User: The target is a MaoC domain dehydratase (enoyl-CoA hydratase) from Helicobacter. What is the phenylalanine on a loop at the edge of its binding site doing?

Target: MLKTYRFADLFEGLEESFSLDLTPQHLQNFSALSGDHNPLHTDPTYAKEKGFKGCVVHGMLHSAYYSTLVGMHLPGKYALFQGIKVAFKNPLYAPANLRVWGKITHCNASFKTIEISAGIDALIGGGGGSYV

Starting 94-residue minibinder: MPTLEEIKEEGEREAERLVEEFLEENPDVDPEDVLGSSHVREIDEDENEAYIRVAVEDDEDERVAPINVRRRAERVDDDGELYELTIELGTRQR

The two are predicted to dock like this:
């Protein structure tokens, strides 16, 4: 659902989230789109030799859902995405159920900008657990 | 380690200096169109977090274009937590 927050509607602590299913087809599509065919993402034997559980989801595919967060949810339609800083601390594997979340940490009335602390949680197992 | 208040004050002074330096270098720019600001936020070192900046329309449709954004992280004496200081310089777009 496309959100339509204007700056005046926004405040520190406001949260938005959404869920999606990340599939192996998404990895194939991202490799084709981006040109990133590194065997870490495409060859499970190679990935296991490097100490991973299997093919690792591209960090930038994982992070692409922050575009959805900003453009559809927080703030949505009236957003101009100006910048992002990410760190890839933990590998992600497909298939996964993902929860993307964001929380406003600062509103700058002079600049009409917001700062968002955001993350993506992956469920492990069938119990409905999540990462924060 | 500085206190949280000290890094906030440092940021405010740096923002003021950036505005002054920009106006000196760009004498044709209207001073009312040049903005500086600073803020701090706490960093959660243990989370996979993204830090996102977004400009958002308002009813008056007044925008500020960034000229310079500086960021640095410091630990503070108050609680030992890591804070990111952001200092911004921008111009109004009319």
């Amino acid at each position: 659902m496309l959100k339509t927050y204007r700056f005046a509607d926004l405040f520190e602590g406001l949260e938005e989230s959404f869920s999606l299913d990340l599939t192996p087809q998404h990895l194939q599509n991202f490799s084709a789109l981006s040109g990133d065919h590194n065997p870490l993402h495409t060859d499970p034997t190679y990935a296991k030799e490097k100490g991973f559980k299997g093919c690792v989801v591209h960090g930038m595919l994982h992070s692409a859902y922050y575009s959805t967060l900003v453009g559809m949810h927080l703030p949505g339609k009236y957003a101009l995405f100006q910048g992002i800083k990410v760190a890839f601390k933990n590998p992600l594997y497909a298939p996964a159920n993902l929860r993307v979340w964001g929380k406003i940490t600062h509103c700058n009335a002079s600049f009409k900008t917001i700062e968002i602390s955001a993350g993506i949680d992956a469920l492990i197992g069938g119990g409905g657990g999540s990462y924060v | 380690m500085p206190t949280l208040e000290e890094i906030k004050e440092e940021g405010e002074r740096e923002a003021e200096r950036l505005v002054e330096e920009f106006l000196e270098e760009n004498p044709d720019v209207d001073p009312e169109d040049v903005l500086g600001s600073s803020h701090v936020r706490e960093i959660d070192e243990d989370e996979n977090e993204a830090y996102i900046r977004v400009a958002v329309e308002d009813d008056e449709d007044e925008r500020v274009a960034p000229i310079n954004v500086r960021r640095r992280a410091e630990r503070v004496d108050d609680d030992g937590e890591l804070y990111e200081l952001t200092i911004e310089l921008g111009t109004r777009q009319r």

Reply: That is target F111, an aromatic surface for binder L35, S37, V64 and E88. Nearby, the binder's second strand, residues 50–56, lies between target strands, hydrogen bonding to both backbones. All structures and binding effects here are computed estimates, untested by experiment.

Each round makes substitutions in the binder and is compared with the baseline, the best design so far.

User: Round 1 is V54I. What happens?

Reply: It is predicted to be harmless, with no real gain, so the baseline stays. Binder V54 sits against target V70, P75, A79 and I114. Isoleucine keeps these contacts and reaches target I116, suggesting this hydrophobic pocket has room for another carbon.

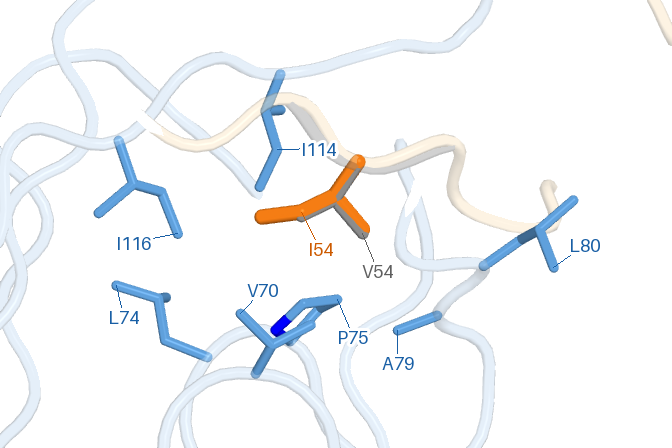
V54I near target V70, P75, A79, I114 and I116, with the old side chain gray, the new one orange and target residues blue. Here and below, any dashes link polar atoms that lie close in one sampled model; the discussion ignores those that don't recur across predictions.

User: And Y51E in round 2?

Reply: The ranking hardly moves, and the baseline is kept. Both residues make the same backbone hydrogen bond with target K85, which may explain the tolerance. Glutamate adds a bond to target S117, but binder E49 loses its own.

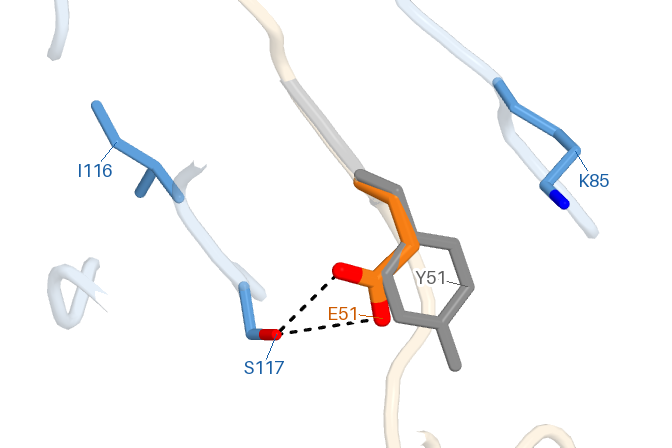
Y51E with target K85, I116 and S117.

User: Round 3 combines D46E, I52K and E57H.

Reply: This variant underperforms in silico and is dropped. Lysine takes over isoleucine's place among target Y66, V70, F81 and I84, probably burying a charge at some cost. Histidine at binder 57 loses the salt bridge to target R6 and the backbone bond to F7. Binder 46 has no lasting contact either way. The damage cannot be assigned to one substitution.

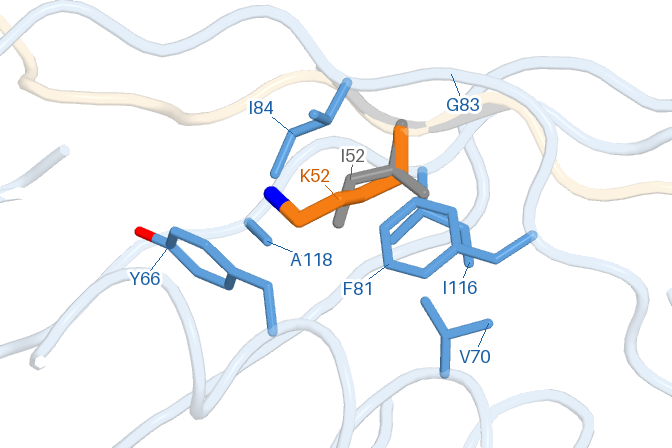
I52K among target Y66, V70, F81 and I84.

User: What about S37M, V56P and D58M in round 4?

Reply: Together they are expected to hurt, so the baseline stands. Proline has no amide hydrogen, and binder 56 loses its backbone bond to target K112. The methionines give up a hydrogen bond to target N108 at position 37 and a salt bridge to K112 at 58. Any of these losses could contribute.

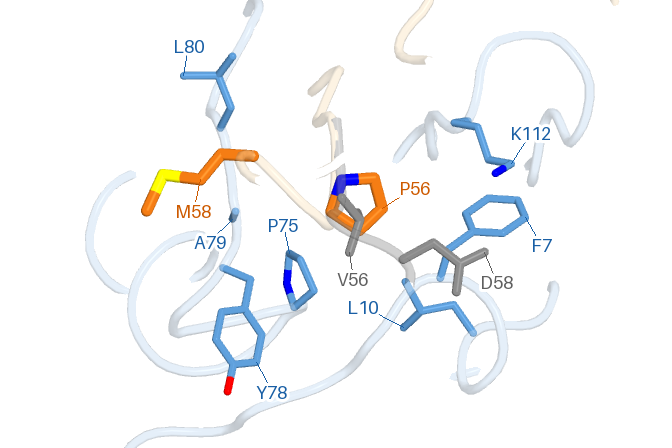
V56P and D58M near target F7, P75, Y78 and K112.

User: Round 5 tries E84Y, E88K and L89P.

Reply: The design is far less likely to bind, by the model, and is discarded. It has no reliable placement on the target, so only the old contacts offer clues. Binder E84 pairs with target K85, and E88 rests on F111. Lysine might have eased E88's repulsion with target E115, but proline at 89 may disrupt the binder's sixth strand.

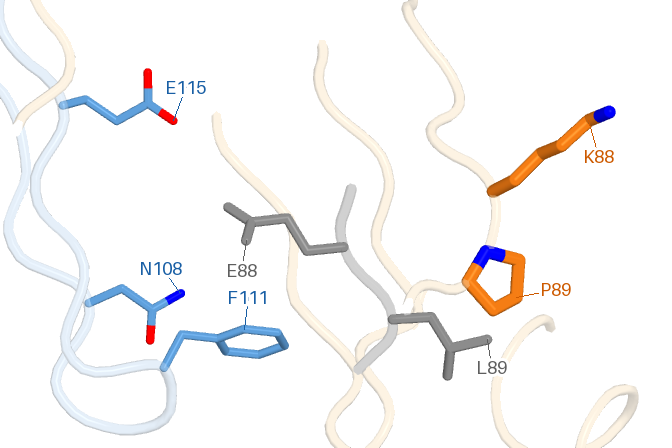
E88K and L89P, overlaid on the baseline pose, near target N108, F111 and E115.

User: How do V54I, V56Q and P66K fare in round 6?

Reply: They rank lower and are not kept. The binding arrangement is uncertain. Since V54I alone is neutral, suspicion falls on the others. Glutamine puts a polar group where valine meets target F7, L10, P75 and I114. Binder P66 only grazes target Q82, though it may shape its own loop.

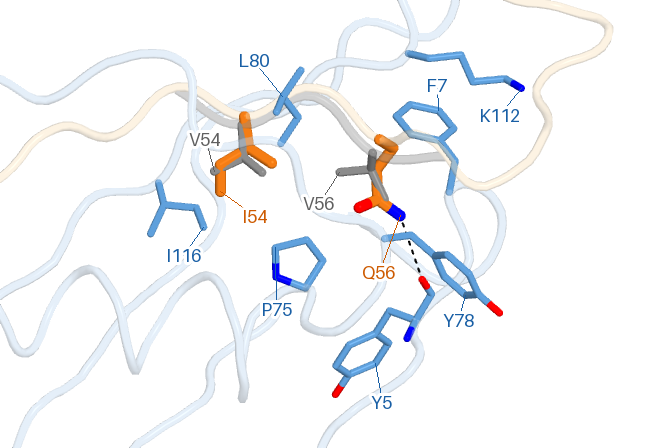
V54I and V56Q near target F7, P75, K112 and I116.

User: Round 7 is E47D.

Reply: The prediction is essentially unchanged, as is the baseline. Glutamate at this loop position only brushes target K89. The shorter aspartate keeps the charge, and a hydrogen bond involving backbone forms with K89, without evident benefit.

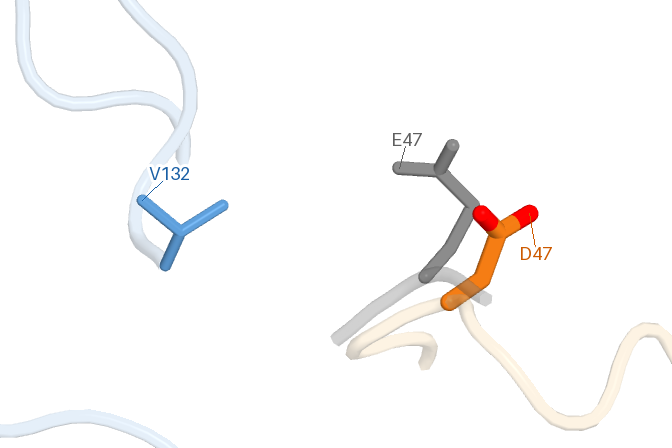
E47D with target V132.

User: And L35Y, H39S and N48W in round 8?

Reply: They are predicted to be very harmful and are set aside. The model cannot place this variant with confidence. In the baseline, binder L35 touches target F111, H39 touches H106 and E115, and N48 touches K89. The large aromatics may crowd the site's edges, while serine may be too short to replace histidine.

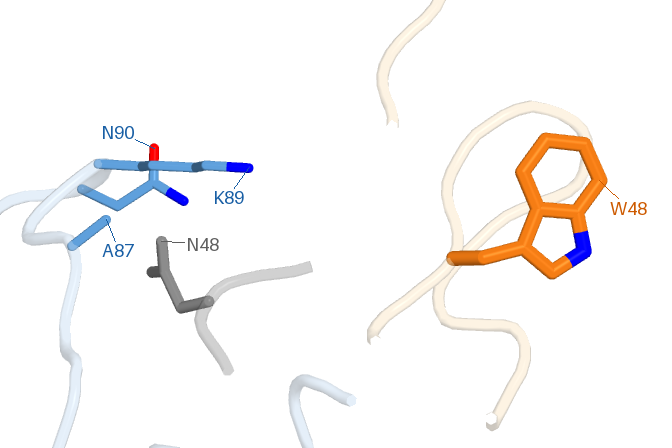
N48W, overlaid on the baseline pose, near target A87, K89 and N90.

User: What does R63W do in round 9?

Reply: It ranks level with the baseline, which stays. Neither residue makes steady contact with the target from this loop, so the aromatic ring apparently finds nothing to bury itself against.

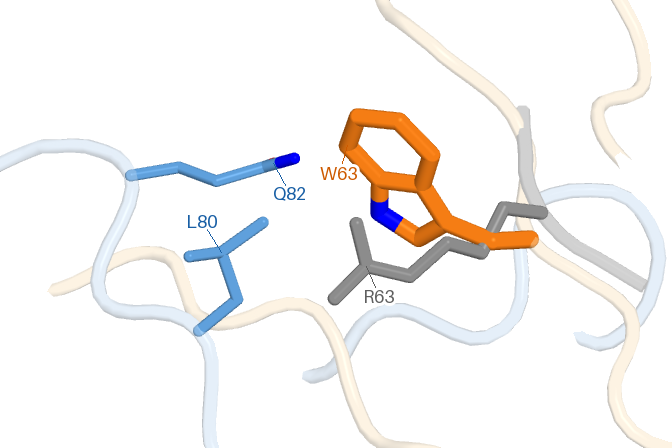
R63W with target L80 and Q82.

User: Round 10 has R41K, R53M and V54I.

Reply: The set is expected neither to help nor to hurt, and is not adopted. Methionine at binder 53 keeps the backbone bonds to target Q82 and G83 but loses arginine's salt bridge to E115. Binder K41 now pairs with E115 and hydrogen bonds to target T105, possibly compensating. Binder I54 again reaches target I116.

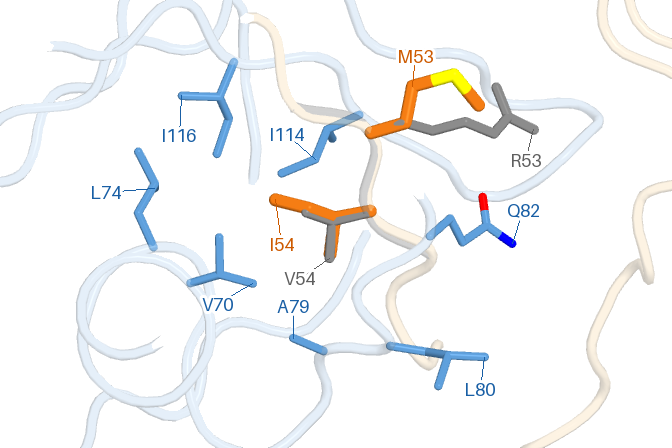
V54I and R53M near target V70, A79, Q82, I114 and I116.

User: What comes of A50H, E88F and G90L in round 11?

Reply: The variant underperforms badly in silico and is dropped. No dependable complex emerges. Binder A50 fits against target Y66 and I84, where histidine may be too bulky or polar. The other substitutions put large hydrophobic groups near target F111, and their effects cannot be separated from the histidine's.

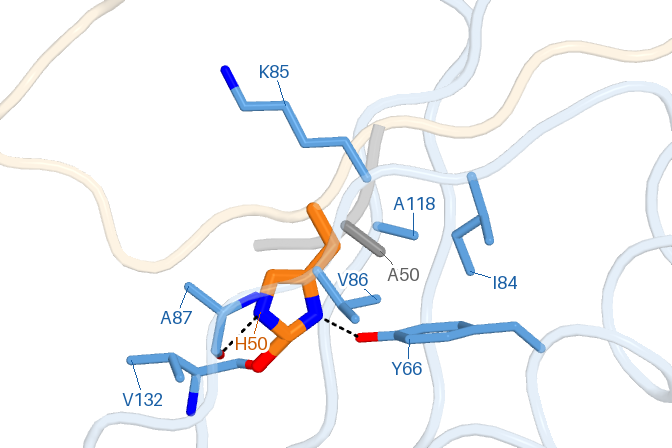
A50H near target Y66, I84, V86 and A118.

User: Round 12 brings A50V, A55V and E84S.

Reply: These are predicted to be harmless, leaving the baseline in place. Valine at binder 50 extends alanine's contacts to target V86, A118 and V132, and valine at 55 adds T113. Serine at 84 gives up the salt bridge to target K85. Either the changes offset each other or each matters little.

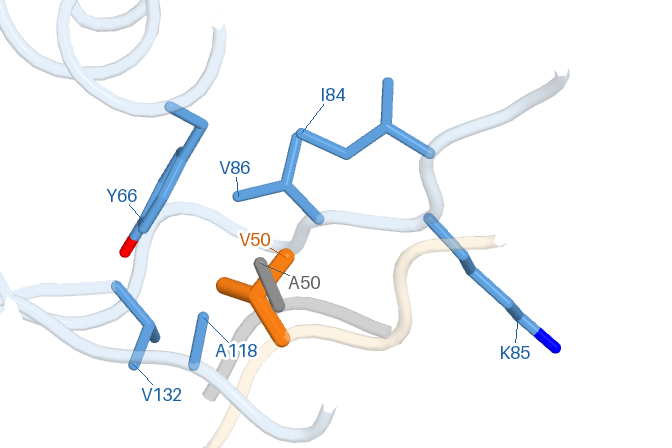
A50V near target Y66, I84, V86, A118 and V132.

User: And V56L in round 13?

Reply: It ranks about the same and is not retained. Leucine preserves the contacts with target F7, L10, P75 and I114 and the backbone bond to K112, while trading R6 for Y78. Binder E57 loses its salt bridge to target R6. The pocket seems to accept either aliphatic residue.

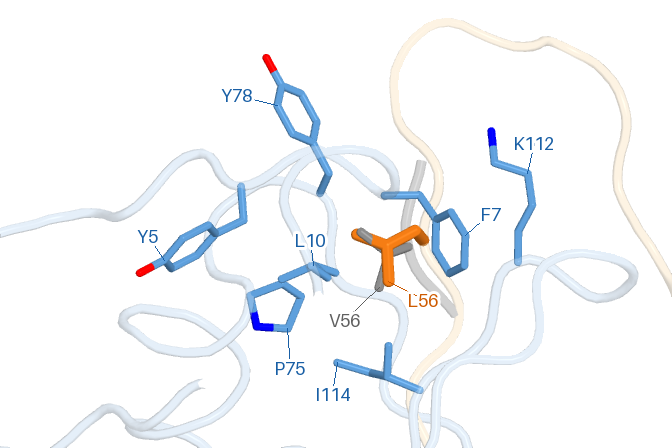
V56L among target F7, L10, P75, Y78 and I114.

User: Round 14 is L35V.

Reply: It outperforms the baseline in silico and replaces it. Leucine lies against target F111, whereas valine only skims S110 and F111. Elsewhere, binder D46 gains a bond to target K89 and Y51 contacts K85, while other contacts disappear. These shifts do not clearly explain the gain. Valine's preference for strands may help the binder's first strand hold its shape.

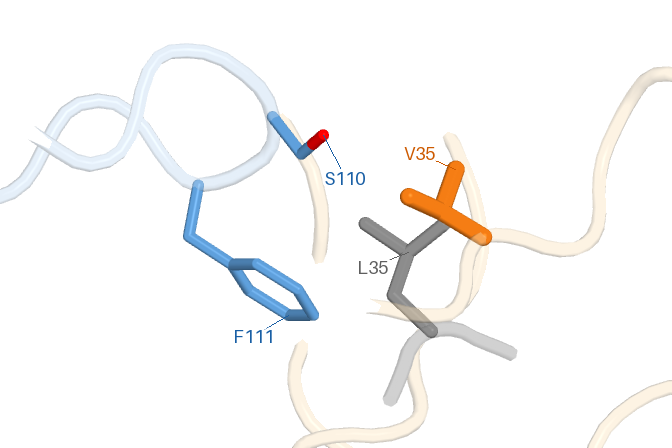
L35V beside target S110 and F111.

User: What about G36L, E47G and V54I in round 15?

Reply: The combination is predicted to be helpful, and all three join L35V in the baseline. Binder 36, previously out of contact, gains a hydrogen bond involving backbone with target S110, and leucine may stiffen the strand. Glycine at 47 loosens contact with target A87, while I54 adds I116. V54I is neutral on the starting design, so the other substitutions may matter more, though neither is isolated.

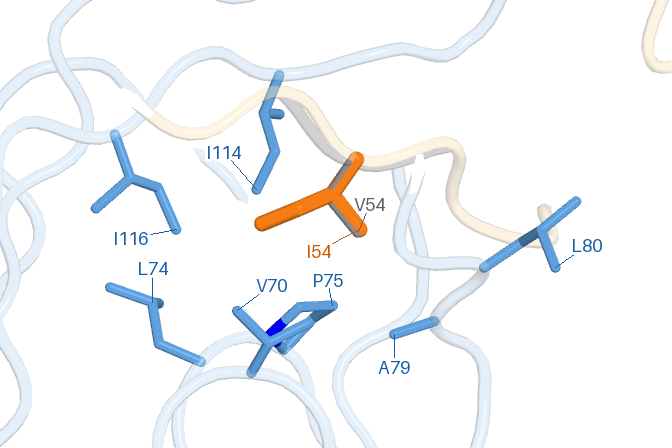
V54I near target V70, P75, A79, I114 and I116.

User: Round 16 tries D46Y, A50N and R53H.

Reply: They rank far lower and are not carried forward. Tyrosine loses binder D46's bond to target K89. Asparagine at 50 hydrogen bonds to target Y66 and the A87 backbone, but stripping water from its amide in a largely hydrophobic spot may be costly. Histidine at 53 keeps the backbone pairing and adds contacts with target Q82 and T113. New hydrogen bonds evidently do not guarantee a better prediction.

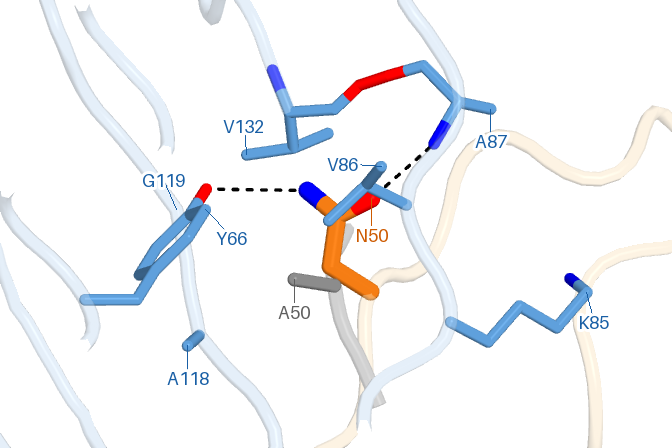
A50N near target Y66, V86, A87 and A118.

User: And N68H, T86P and T91V in round 17?

Reply: This design is more likely to bind, by the model, and becomes the baseline. None of these positions holds a contact with the target before or after, so contacts offer no explanation. Proline in a loop and valine in a strand might steady the binder's fold.

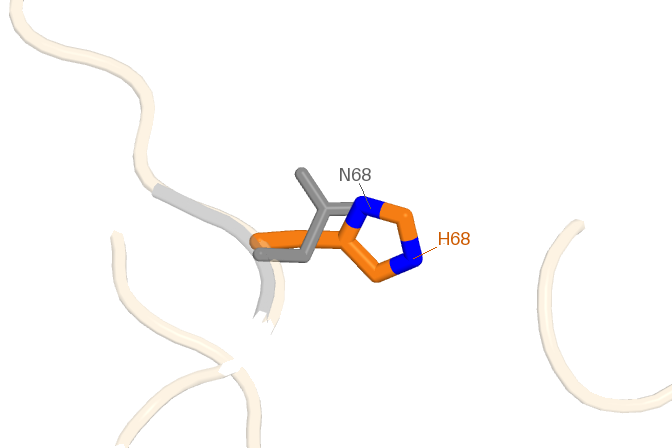
N68H, with no target residue close enough to be drawn.

User: Which design is best overall?

Reply: The one from round 17, carrying L35V, G36L, E47G, V54I, N68H, T86P and T91V. It ranks far higher than the start, and its predicted interface is confident.

Final design: MPTLEEIKEEGEREAERLVEEFLEENPDVDPEDVVLSSHVREIDEDGNEAYIRIAVEDDEDERVAPIHVRRRAERVDDDGELYELPIELGVRQR

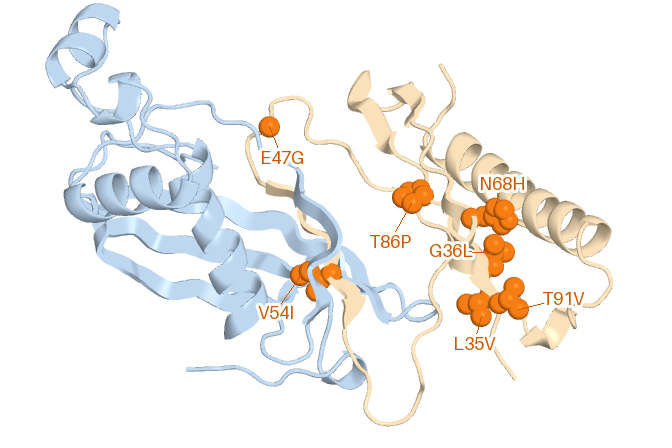
The whole final complex, with the target pale blue, the binder pale orange and side chains that differ from the start as orange spheres.

User: So what does this target want from a binder?

Reply: The predictions favor a strand at binder 50–56 that pairs with target L80–K85 on one side and K112–A118 on the other. Its even positions suit hydrophobic side chains: alanine or valine at 50 by target Y66, isoleucine at 52 by V70 and F81, valine or isoleucine at 54 by P75 and I114, and valine or leucine at 56 by F7 and L10. Positions 51, 53 and 55 appear more tolerant, probably because they bond mainly through backbone.

Beyond the strand, the best design keeps acidic residues at 57–59 facing target R6 and K112. Around target F111, the predictions favor valine over leucine at binder 35, with L36 and S37 bonding to target S110 and N108. Residues away from the interface also seem to matter, perhaps through the fold.

The predictions argue against polar or charged residues at 50, 52 and 56, proline within strands, and bulky aromatics at the site's edges. Those warnings come from combined substitutions, so each is an inference.